# Reading the interface between a minibinder and a phage tail protein

The target is a phage tail protein from Acetobacteraceae, or possibly one domain of it: MPNNLYYVIVKAGQDPNKTREIIGWNRIDVPEDVEAILMPSMDDDHWPPMQQDYTPKALEDGKIVSYEPPPYVTPLPMQAQNALQTVQQKATMVAAMGETFGPNMRNYVQILQSIANGSDTTQTHLPTPPENPKQ

The starting design is a helical minibinder of 84 residues: SAREEALEKAKMYVLYAKAAAKAYPAGRAEKVMRQPLEQIAELLPYLTKEDREEIKKELKKIFRLFGDLLEKLDEIFEEFEKNQ

Modelled complex:
Amino acid sequence: MPNNLYYVIVKAGQDPNKTREIIGWNRIDVPEDVEAILMPSMDDDHWPPMQQDYTPKALEDGKIVSYEPPPYVTPLPMQAQNALQTVQQKATMVAAMGETFGPNMRNYVQILQSIANGSDTTQTHLPTPPENPKQ
Amino acid sequence: SAREEALEKAKMYVLYAKAAAKAYPAGRAEKVMRQPLEQIAELLPYLTKEDREEIKKELKKIFRLFGDLLEKLDEIFEEFEKNQ
Repeated sequence: MPNNLYYVIVKAGQDPNKTREIIGWNRIDVPEDVEAILMPSMDDDHWPPMQQDYTPKALEDGKIVSYEPPPYVTPLPMQAQNALQTVQQKATMVAAMGETFGPNMRNYVQILQSIANGSDTTQTHLPTPPENPKQ
Repeated sequence: SAREEALEKAKMYVLYAKAAAKAYPAGRAEKVMRQPLEQIAELLPYLTKEDREEIKKELKKIFRLFGDLLEKLDEIFEEFEKNQ
């Protein structure tokens, strides 16, 4: 298809003569407010998103290269959602034993839900899970 | 109600995708954001047309730098509308 163009979108404010973080991938439409670089001679077989290569990449000397990003922290709502999945597994096990969560665990779940759904934005870390889910 | 529960879950998944897009490097953000999109797809039958349009609009903003996710978003919503 003559309109199959491959654009990498690079992070603003980085030196174009050095490694620039790739922050987006597009073959169809590129927003007008970003710095997009056309990758000539690219095809689906070598395009990381089409190959399900989700590892971090950068643009260096006109080439897509592997990139080690700075450390990052999982956002607190995502941490809460992941913790709720763990709680759900525990709930299934406790119920299989003919038991139920106690008040400490129910309070923990309520706090996690408020963080996960964005109702509580005041926390800097998750509450500690109760050691005994039946208490 | 079923609609209110589905909308609350869908909004939670939109927030999850928004947080991932903001916090993670692009490759990881794209991988992580596929899950909430798939979860929202399962909620579509319980939502009103107005709910679905608002959620699609929010996800388009979140996915603006990720062409493959934008295509998948359109596919999911168009396939649902076609099968109504």

Every structure and outcome here is a computational prediction, and none has been measured in an assay.

The site has three regions. The binder's first helix lies against target Pro75, Met78, Gln81 and Asn117. The loop after it and the second helix meet target loops carrying Tyr54, Pro56, Pro69 and Tyr72. Further along, binder Leu65 and Gly67 form backbone hydrogen bonds with Trp25 on a target strand, flanked by salt bridges to target Arg27 and Asp33.

Each round makes one or more replacements in the template, meaning the best binder so far.

## 1. Phe66Ile/Glu71Lys

Following Phe66Ile/Glu71Lys, the complex shows severely impaired predicted binding. In the template, loop residue Phe66 only grazes target Ile23, Gly24 and Trp25, while Glu71, in the fourth helix, forms a salt bridge with target Arg27. The variant cannot be placed on the target with confidence. Lysine may repel that arginine, and β-branched isoleucine may distort the loop, but the two effects cannot be separated. Neither replacement is kept.

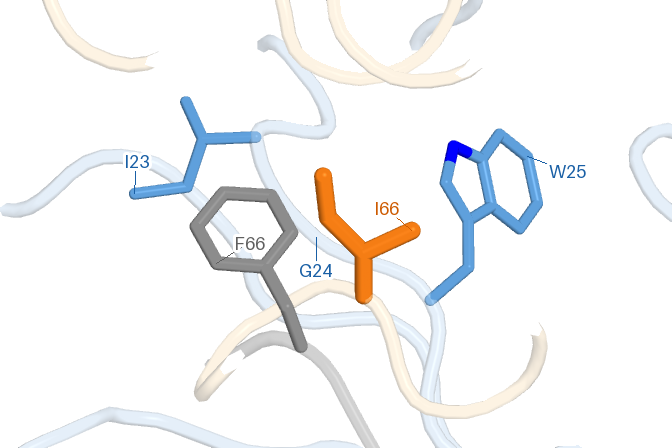
Phe66Ile beside target Ile23, Gly24 and Trp25, with the old side chain gray, the new one orange and target residues blue. Here and below, any dashes link polar atoms that lie close in one sampled model; the description keeps to bonds found in a majority of the models.

## 2. Gly67Asn

When Gly67Asn is introduced, the modelled complex is far weaker. Binder Gly67 sits at the start of the fourth helix, its backbone bonded to that of target Trp25. With asparagine, no reliable binding arrangement emerges. Glycine allows close approach and unusual backbone angles, and this pairing may need either. The template keeps it.

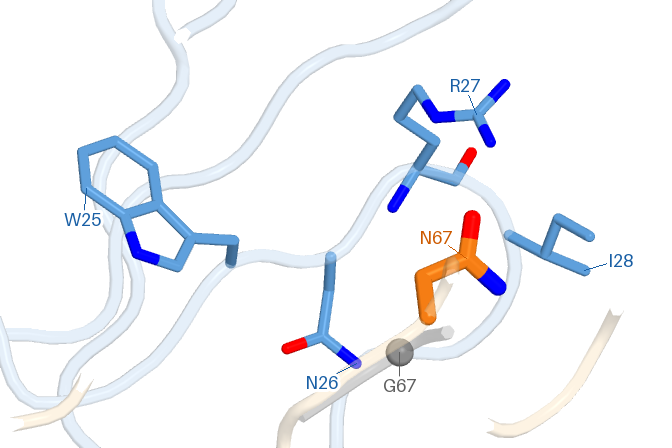
Gly67Asn beside target Trp25, Asn26, Arg27 and Ile28.

## 3. Glu8Ser

Think of Glu8Ser as roughly neutral for predicted binding. Glu8, in the binder's first helix, only brushes target Asn117, and the shorter serine makes no lasting contact. There seems to be little to lose at this edge of the interface, and the template stays as it is.

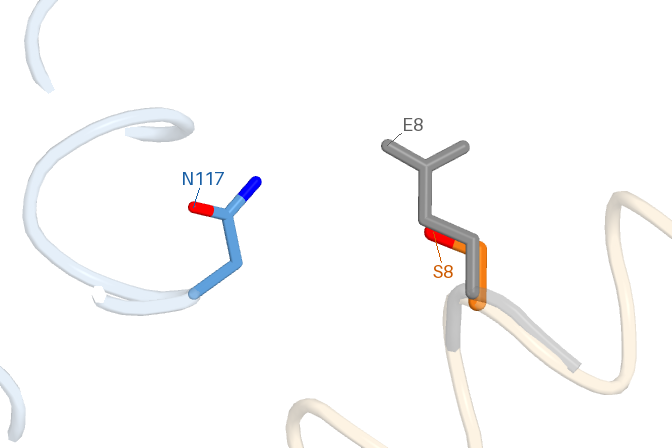
Glu8Ser near target Asn117.

## 4. Tyr24Phe

In terms of predicted binding, Tyr24Phe is an improvement over the template. Binder Tyr24, in the loop after the first helix, rests against target Tyr72, Thr74, Pro75 and Met78 and hydrogen-bonds to that threonine. Phenylalanine keeps the same neighbours without the bond. Elsewhere, binder Met12 gains a backbone hydrogen bond with target Gln81, and binder Arg28 eases off target Tyr72.

A hydroxyl must give up water to enter an interface, and in this largely nonpolar spot its hydrogen bond may not repay the cost. Phe24 is carried forward.

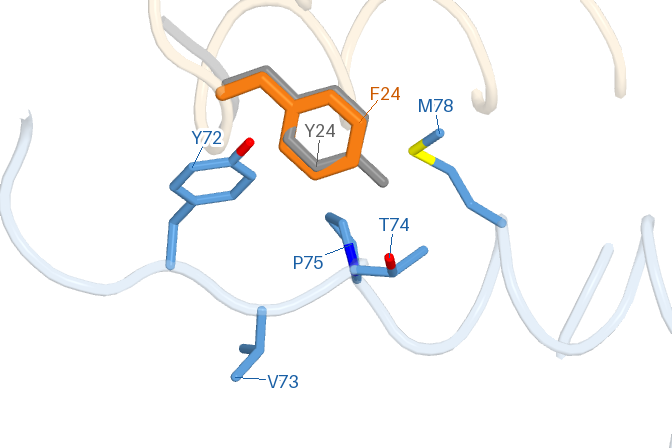
Tyr24Phe among target Tyr72, Thr74, Pro75 and Met78.

## 5. Leu15Ile/Asp68Phe

Leu15Ile/Asp68Phe on the binder takes computed binding down relative to the template. In the first helix, Ile15 touches target Pro77 and Asn117 just as leucine does. In the fourth, Asp68 gives up its salt bridge with target Arg27 for a ring that hardly reaches target Trp25. The lost charge pair is the likelier cause, though neither replacement is tested alone. Both are dropped.

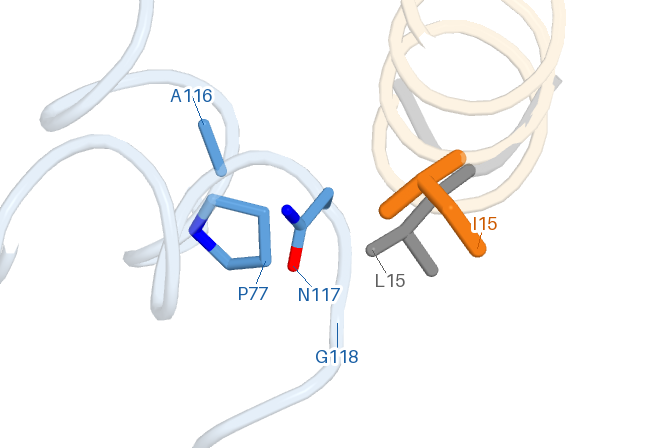
Leu15Ile near target Pro77, Ala116 and Asn117.

## 6. Phe24Trp/Leu65Arg

Following Phe24Trp/Leu65Arg, predicted binding is greatly impaired, and the binder's placement becomes uncertain. The template's loop residue Leu65 nestles against target Ile9 and Ile23 while its backbone pairs with target Trp25. Arginine would bring a charge to that hydrophobic patch, and tryptophan may be too bulky for the space binder Phe24 fills. Either could be responsible, and the template is unchanged.

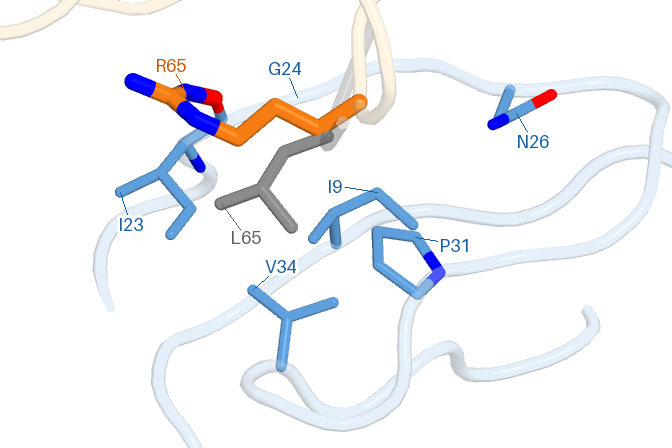
Leu65Arg near target Ile9, Ile23, Pro31 and Val34.

## 7. Tyr16Asp

When Tyr16Asp is introduced, the complex is expected to be much weaker. Tyr16, on the binder's first helix, lies against target Met78 and Gln81 and hydrogen-bonds to target Asn82. The variant yields no trustworthy model of the complex. A short, charged aspartate probably cannot cover the surface the ring does, and would be costly to bury beside methionine. Tyrosine stays.

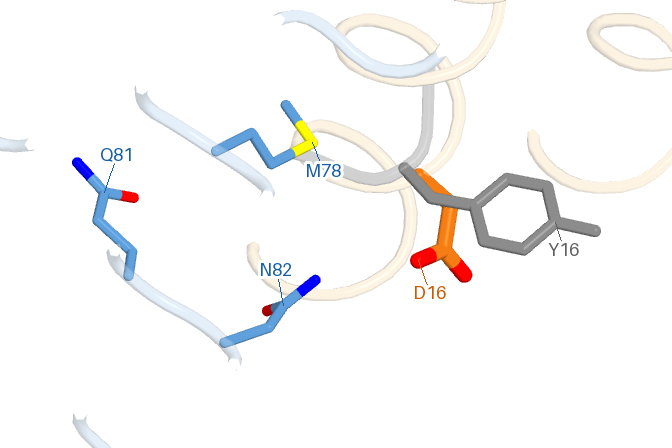
Tyr16Asp beside target Met78, Gln81 and Asn82.

## 8. Ala26Tyr/Glu30Asn

Think of Ala26Tyr/Glu30Asn as a large downgrade to predicted binding. Both positions are in the binder's second helix. Ala26 touches target Ile23, and tyrosine extends that reach to target Gly24 and Trp25; Asn30 keeps glutamate's contact with target Tyr54. Binder Arg64 gains a backbone hydrogen bond with target Asn26, but binder Pro25 loses target Pro56.

The larger ring may shift the neighbouring loop, though the contacts do not readily explain so large a loss. Added contact does not guarantee a better fit, and the pair is discarded.

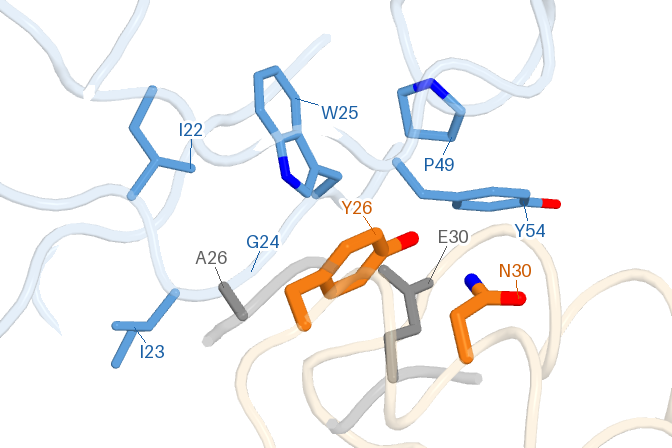
Ala26Tyr/Glu30Asn near target Ile23, Gly24, Trp25 and Tyr54.

## 9. Leu65Ile/Phe66Tyr

In terms of modelled binding, Leu65Ile/Phe66Tyr is a long step backward from the template. Binder Leu65 sits on target Ile9 and Ile23, with Phe66 only skimming the strand, and the variant has no dependable placement to compare. Both replacements look conservative, but isoleucine branches next to a backbone that must pair with target Trp25, and tyrosine adds a hydroxyl to accommodate. Together with rounds 1, 2 and 6, this suggests a stretch with little tolerance for reshaping. Neither is retained.

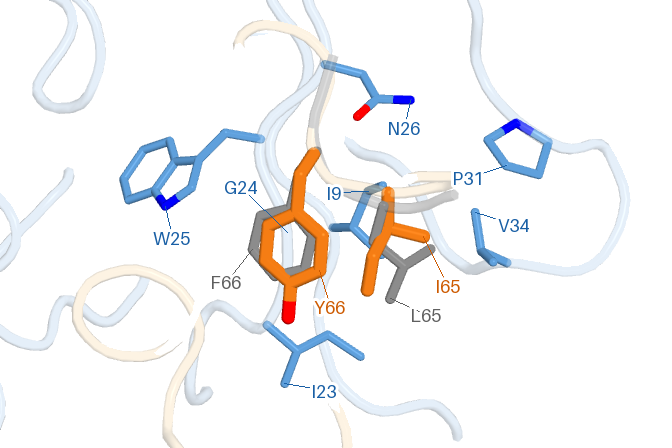
Leu65Ile/Phe66Tyr near target Ile9, Ile23 and Trp25.

## 10. Arg28Tyr/Glu30Ala

Arg28Tyr/Glu30Ala on the binder takes predicted binding up relative to the template. In the second helix, Arg28 makes glancing contact with target Tyr54 and Tyr72, and tyrosine just brushes the latter. Binder Glu30 leans on target Tyr54, whereas alanine settles against target Trp25.

Removing charged, flexible side chains may suit this aromatic surface. The new contacts are modest, however, and neither replacement can take the credit alone. Both enter the template.

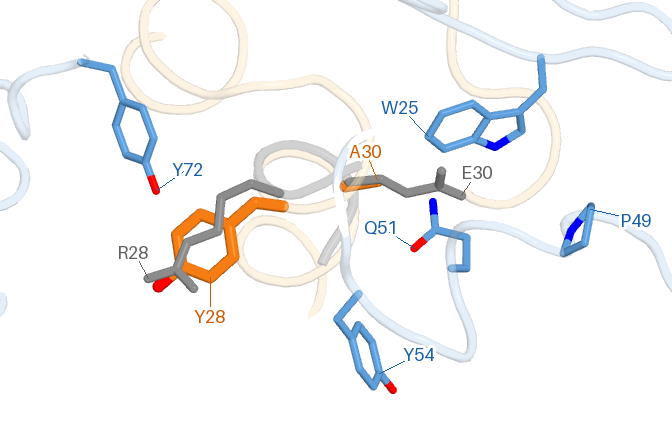
Arg28Tyr/Glu30Ala near target Trp25, Tyr54 and Tyr72.

## 11. Phe24Tyr

Following Phe24Tyr, the complex shows impaired computed binding. Restoring the hydroxyl restores the hydrogen bond to target Thr74, but the ring now loses target Pro75 while keeping its other neighbours. Binder Glu71 also gains packing against target Arg27. This reversal agrees with round 4 in a different background, strengthening the inference that nonpolar fit matters more here than the hydrogen bond. The template keeps Phe24.

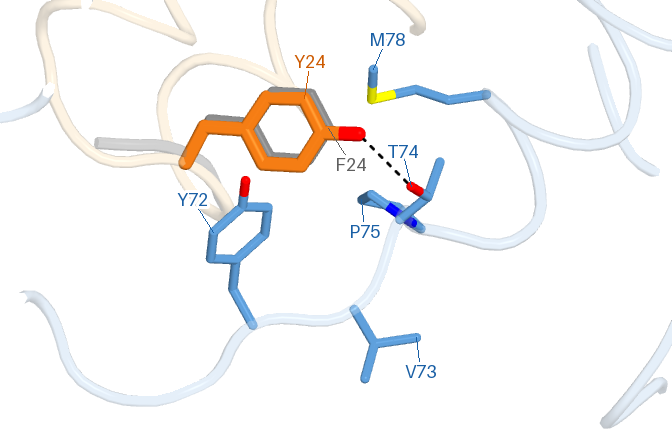
Phe24Tyr among target Tyr72, Thr74, Pro75 and Met78.

## 12. Arg64Met/Asp68Phe

When Arg64Met/Asp68Phe is introduced, the predicted complex is far weaker. Binder loop residue Arg64 lies on target Pro31 and forms a salt bridge with target Asp33. Methionine keeps the proline contact and adds a backbone hydrogen bond with target Asn26, but loses the bridge.

In the current template, binder Asp68 hydrogen-bonds to target Trp25 and Gln51 and touches target Trp47; phenylalanine makes only faint contacts in that area. As in round 5, trading polar partners for hydrophobic bulk appears unfavourable, although Asp68Phe is again not isolated. The template stands.

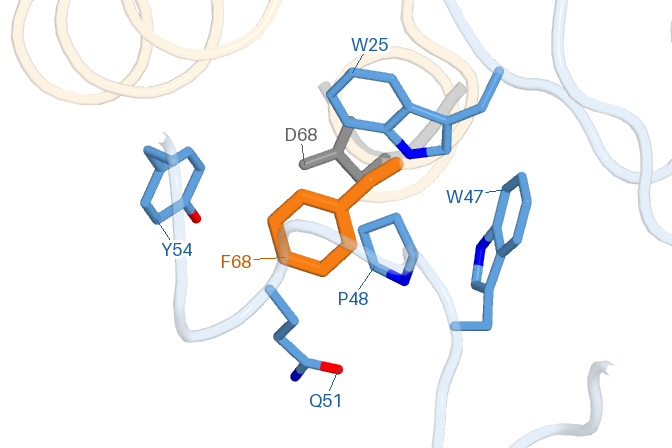
Asp68Phe near target Trp25, Trp47, Gln51 and Tyr54.

## 13. Pro25Met

Think of Pro25Met as a major downgrade to expected binding. Binder Pro25 fits among target Pro56, Pro69 and Tyr72, and with methionine the binder finds no convincing position. Proline offers a compact ring and also restricts the backbone leading into the second helix. A flexible methionine, although hydrophobic, probably does neither job, and it is not adopted.

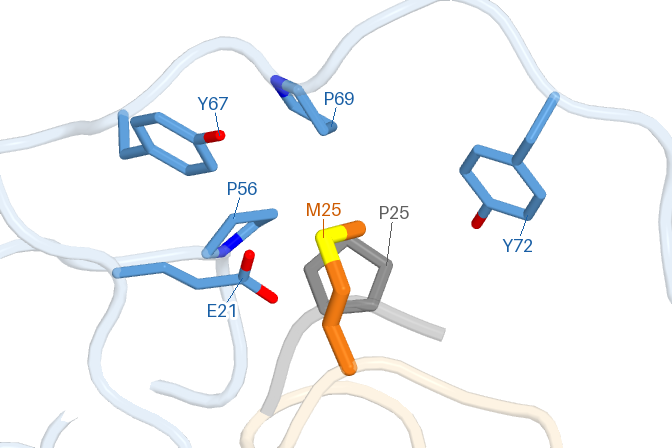
Pro25Met among target Pro56, Pro69 and Tyr72.

## 14. Phe24Arg/Arg34Lys

In terms of predicted binding, Phe24Arg/Arg34Lys falls far behind the template. Binder Arg24 abandons target Tyr72, Thr74, Pro75 and Met78 and lies against target Ile23 instead. In the binder's second helix, Lys34 grazes target Tyr54 much as arginine does. The vacated ring site is the more plausible cause, though the lysine cannot be ruled out. Both are set aside.

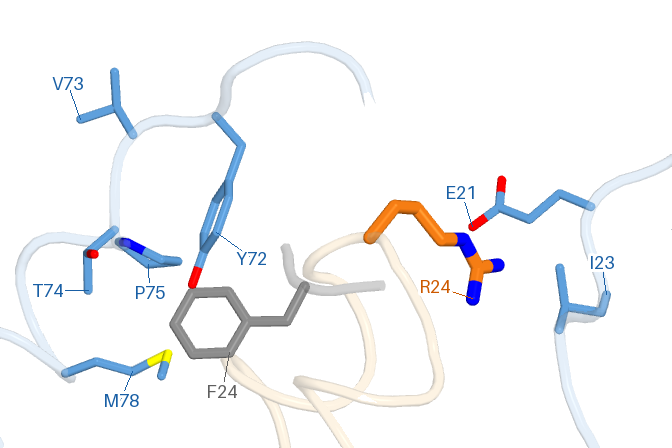
Phe24Arg with target Ile23, Tyr72, Thr74, Pro75 and Met78.

## 15. Ala17Ser/Ala19Leu

Ala17Ser/Ala19Leu on the binder raises modelled binding above the template's. Both lie in the first helix, where position 17 has no steady target contact before or after. Binder Ala19 touches target Pro75 and Met78, while leucine spans target Pro75 and Pro77.

Neighbouring contacts shift too. Binder Tyr16 gains packing against target Pro77 and hydrogen bonds to the backbones of target Pro77 and Ala116. Binder Met12 leaves target Ala116, and binder Leu15 leaves target Pro77 and Asn117. Leucine may reseat the helix more favourably, although serine could contribute indirectly. Both are carried forward.

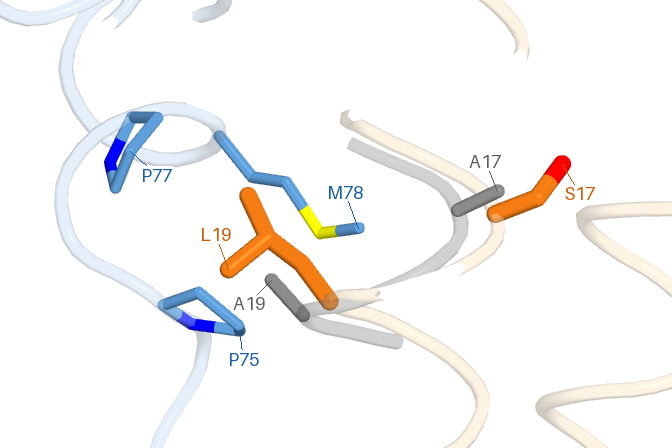
Ala17Ser/Ala19Leu with target Pro75, Pro77 and Met78.

## 16. Tyr16Ile

Following Tyr16Ile, the complex shows reduced predicted binding. Isoleucine retains only target Met78, losing the packing against target Pro77 and Gln81 and the hydrogen bonds to the target backbone. Elsewhere, target Tyr54 exchanges a hydrogen bond with binder Asp68 for one with binder Arg34. Alongside round 7, this suggests that hydrophobicity helps here but cannot replace tyrosine's reach and hydroxyl. The template keeps Tyr16.

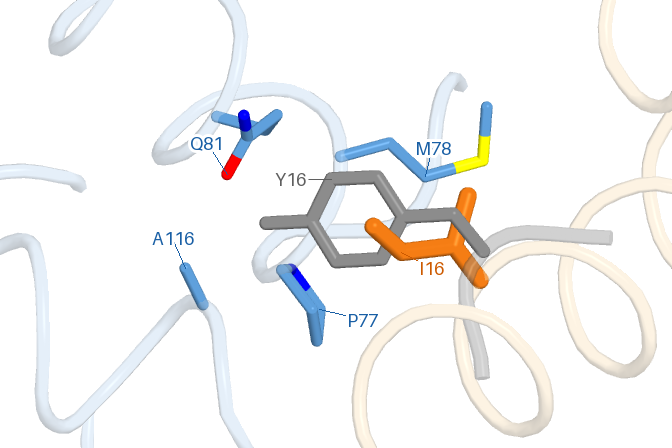
Tyr16Ile near target Pro77, Met78, Gln81 and Ala116.

## The resulting design

The best design is the template from round 15. It carries Ala17Ser/Ala19Leu/Tyr24Phe/Arg28Tyr/Glu30Ala, has a confidently modelled interface, and is predicted to bind far better than the start.

Its sequence is: SAREEALEKAKMYVLYSKLAAKAFPAGYAAKVMRQPLEQIAELLPYLTKEDREEIKKELKKIFRLFGDLLEKLDEIFEEFEKNQ

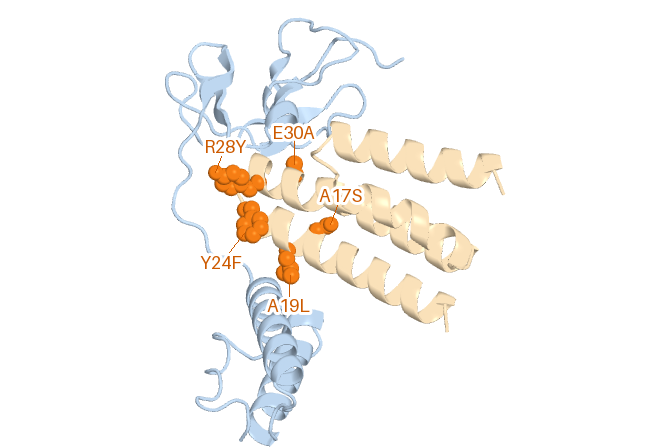
The whole final complex, with the target pale blue, the binder pale orange and side chains that differ from the start as orange spheres.

## What this target wants from a binder

Around target Pro75, Pro77 and Met78, the predictions favor binder Tyr16, which both packs and hydrogen-bonds, and Leu19, tested only alongside Ser17. Against the target loop carrying Pro69 and Tyr72, they favor binder Phe24, a ring without a hydroxyl, followed by rigid Pro25. In the binder's second helix, they favor small Ala26 and the uncharged pair Tyr28 and Ala30.

At the target strand, the favored binder keeps Leu65, Phe66 and Gly67, preserving backbone pairing with target Trp25. Polar residues flank that stretch: binder Arg64 pairs with target Asp33, binder Glu71 pairs with target Arg27, and binder Asp68 hydrogen-bonds to target Trp25 and Tyr54.

The clearest things to avoid in the binder are shortening Tyr16, adding a hydroxyl to Phe24, and replacing Pro25 or Gly67. With less certainty, because the replacements come in pairs, the predictions also disfavor positive charge at 24, 65 or 71, extra bulk at 24 or 26, reshaping 65 and 66, and hydrophobic substitutes at 64 and 68.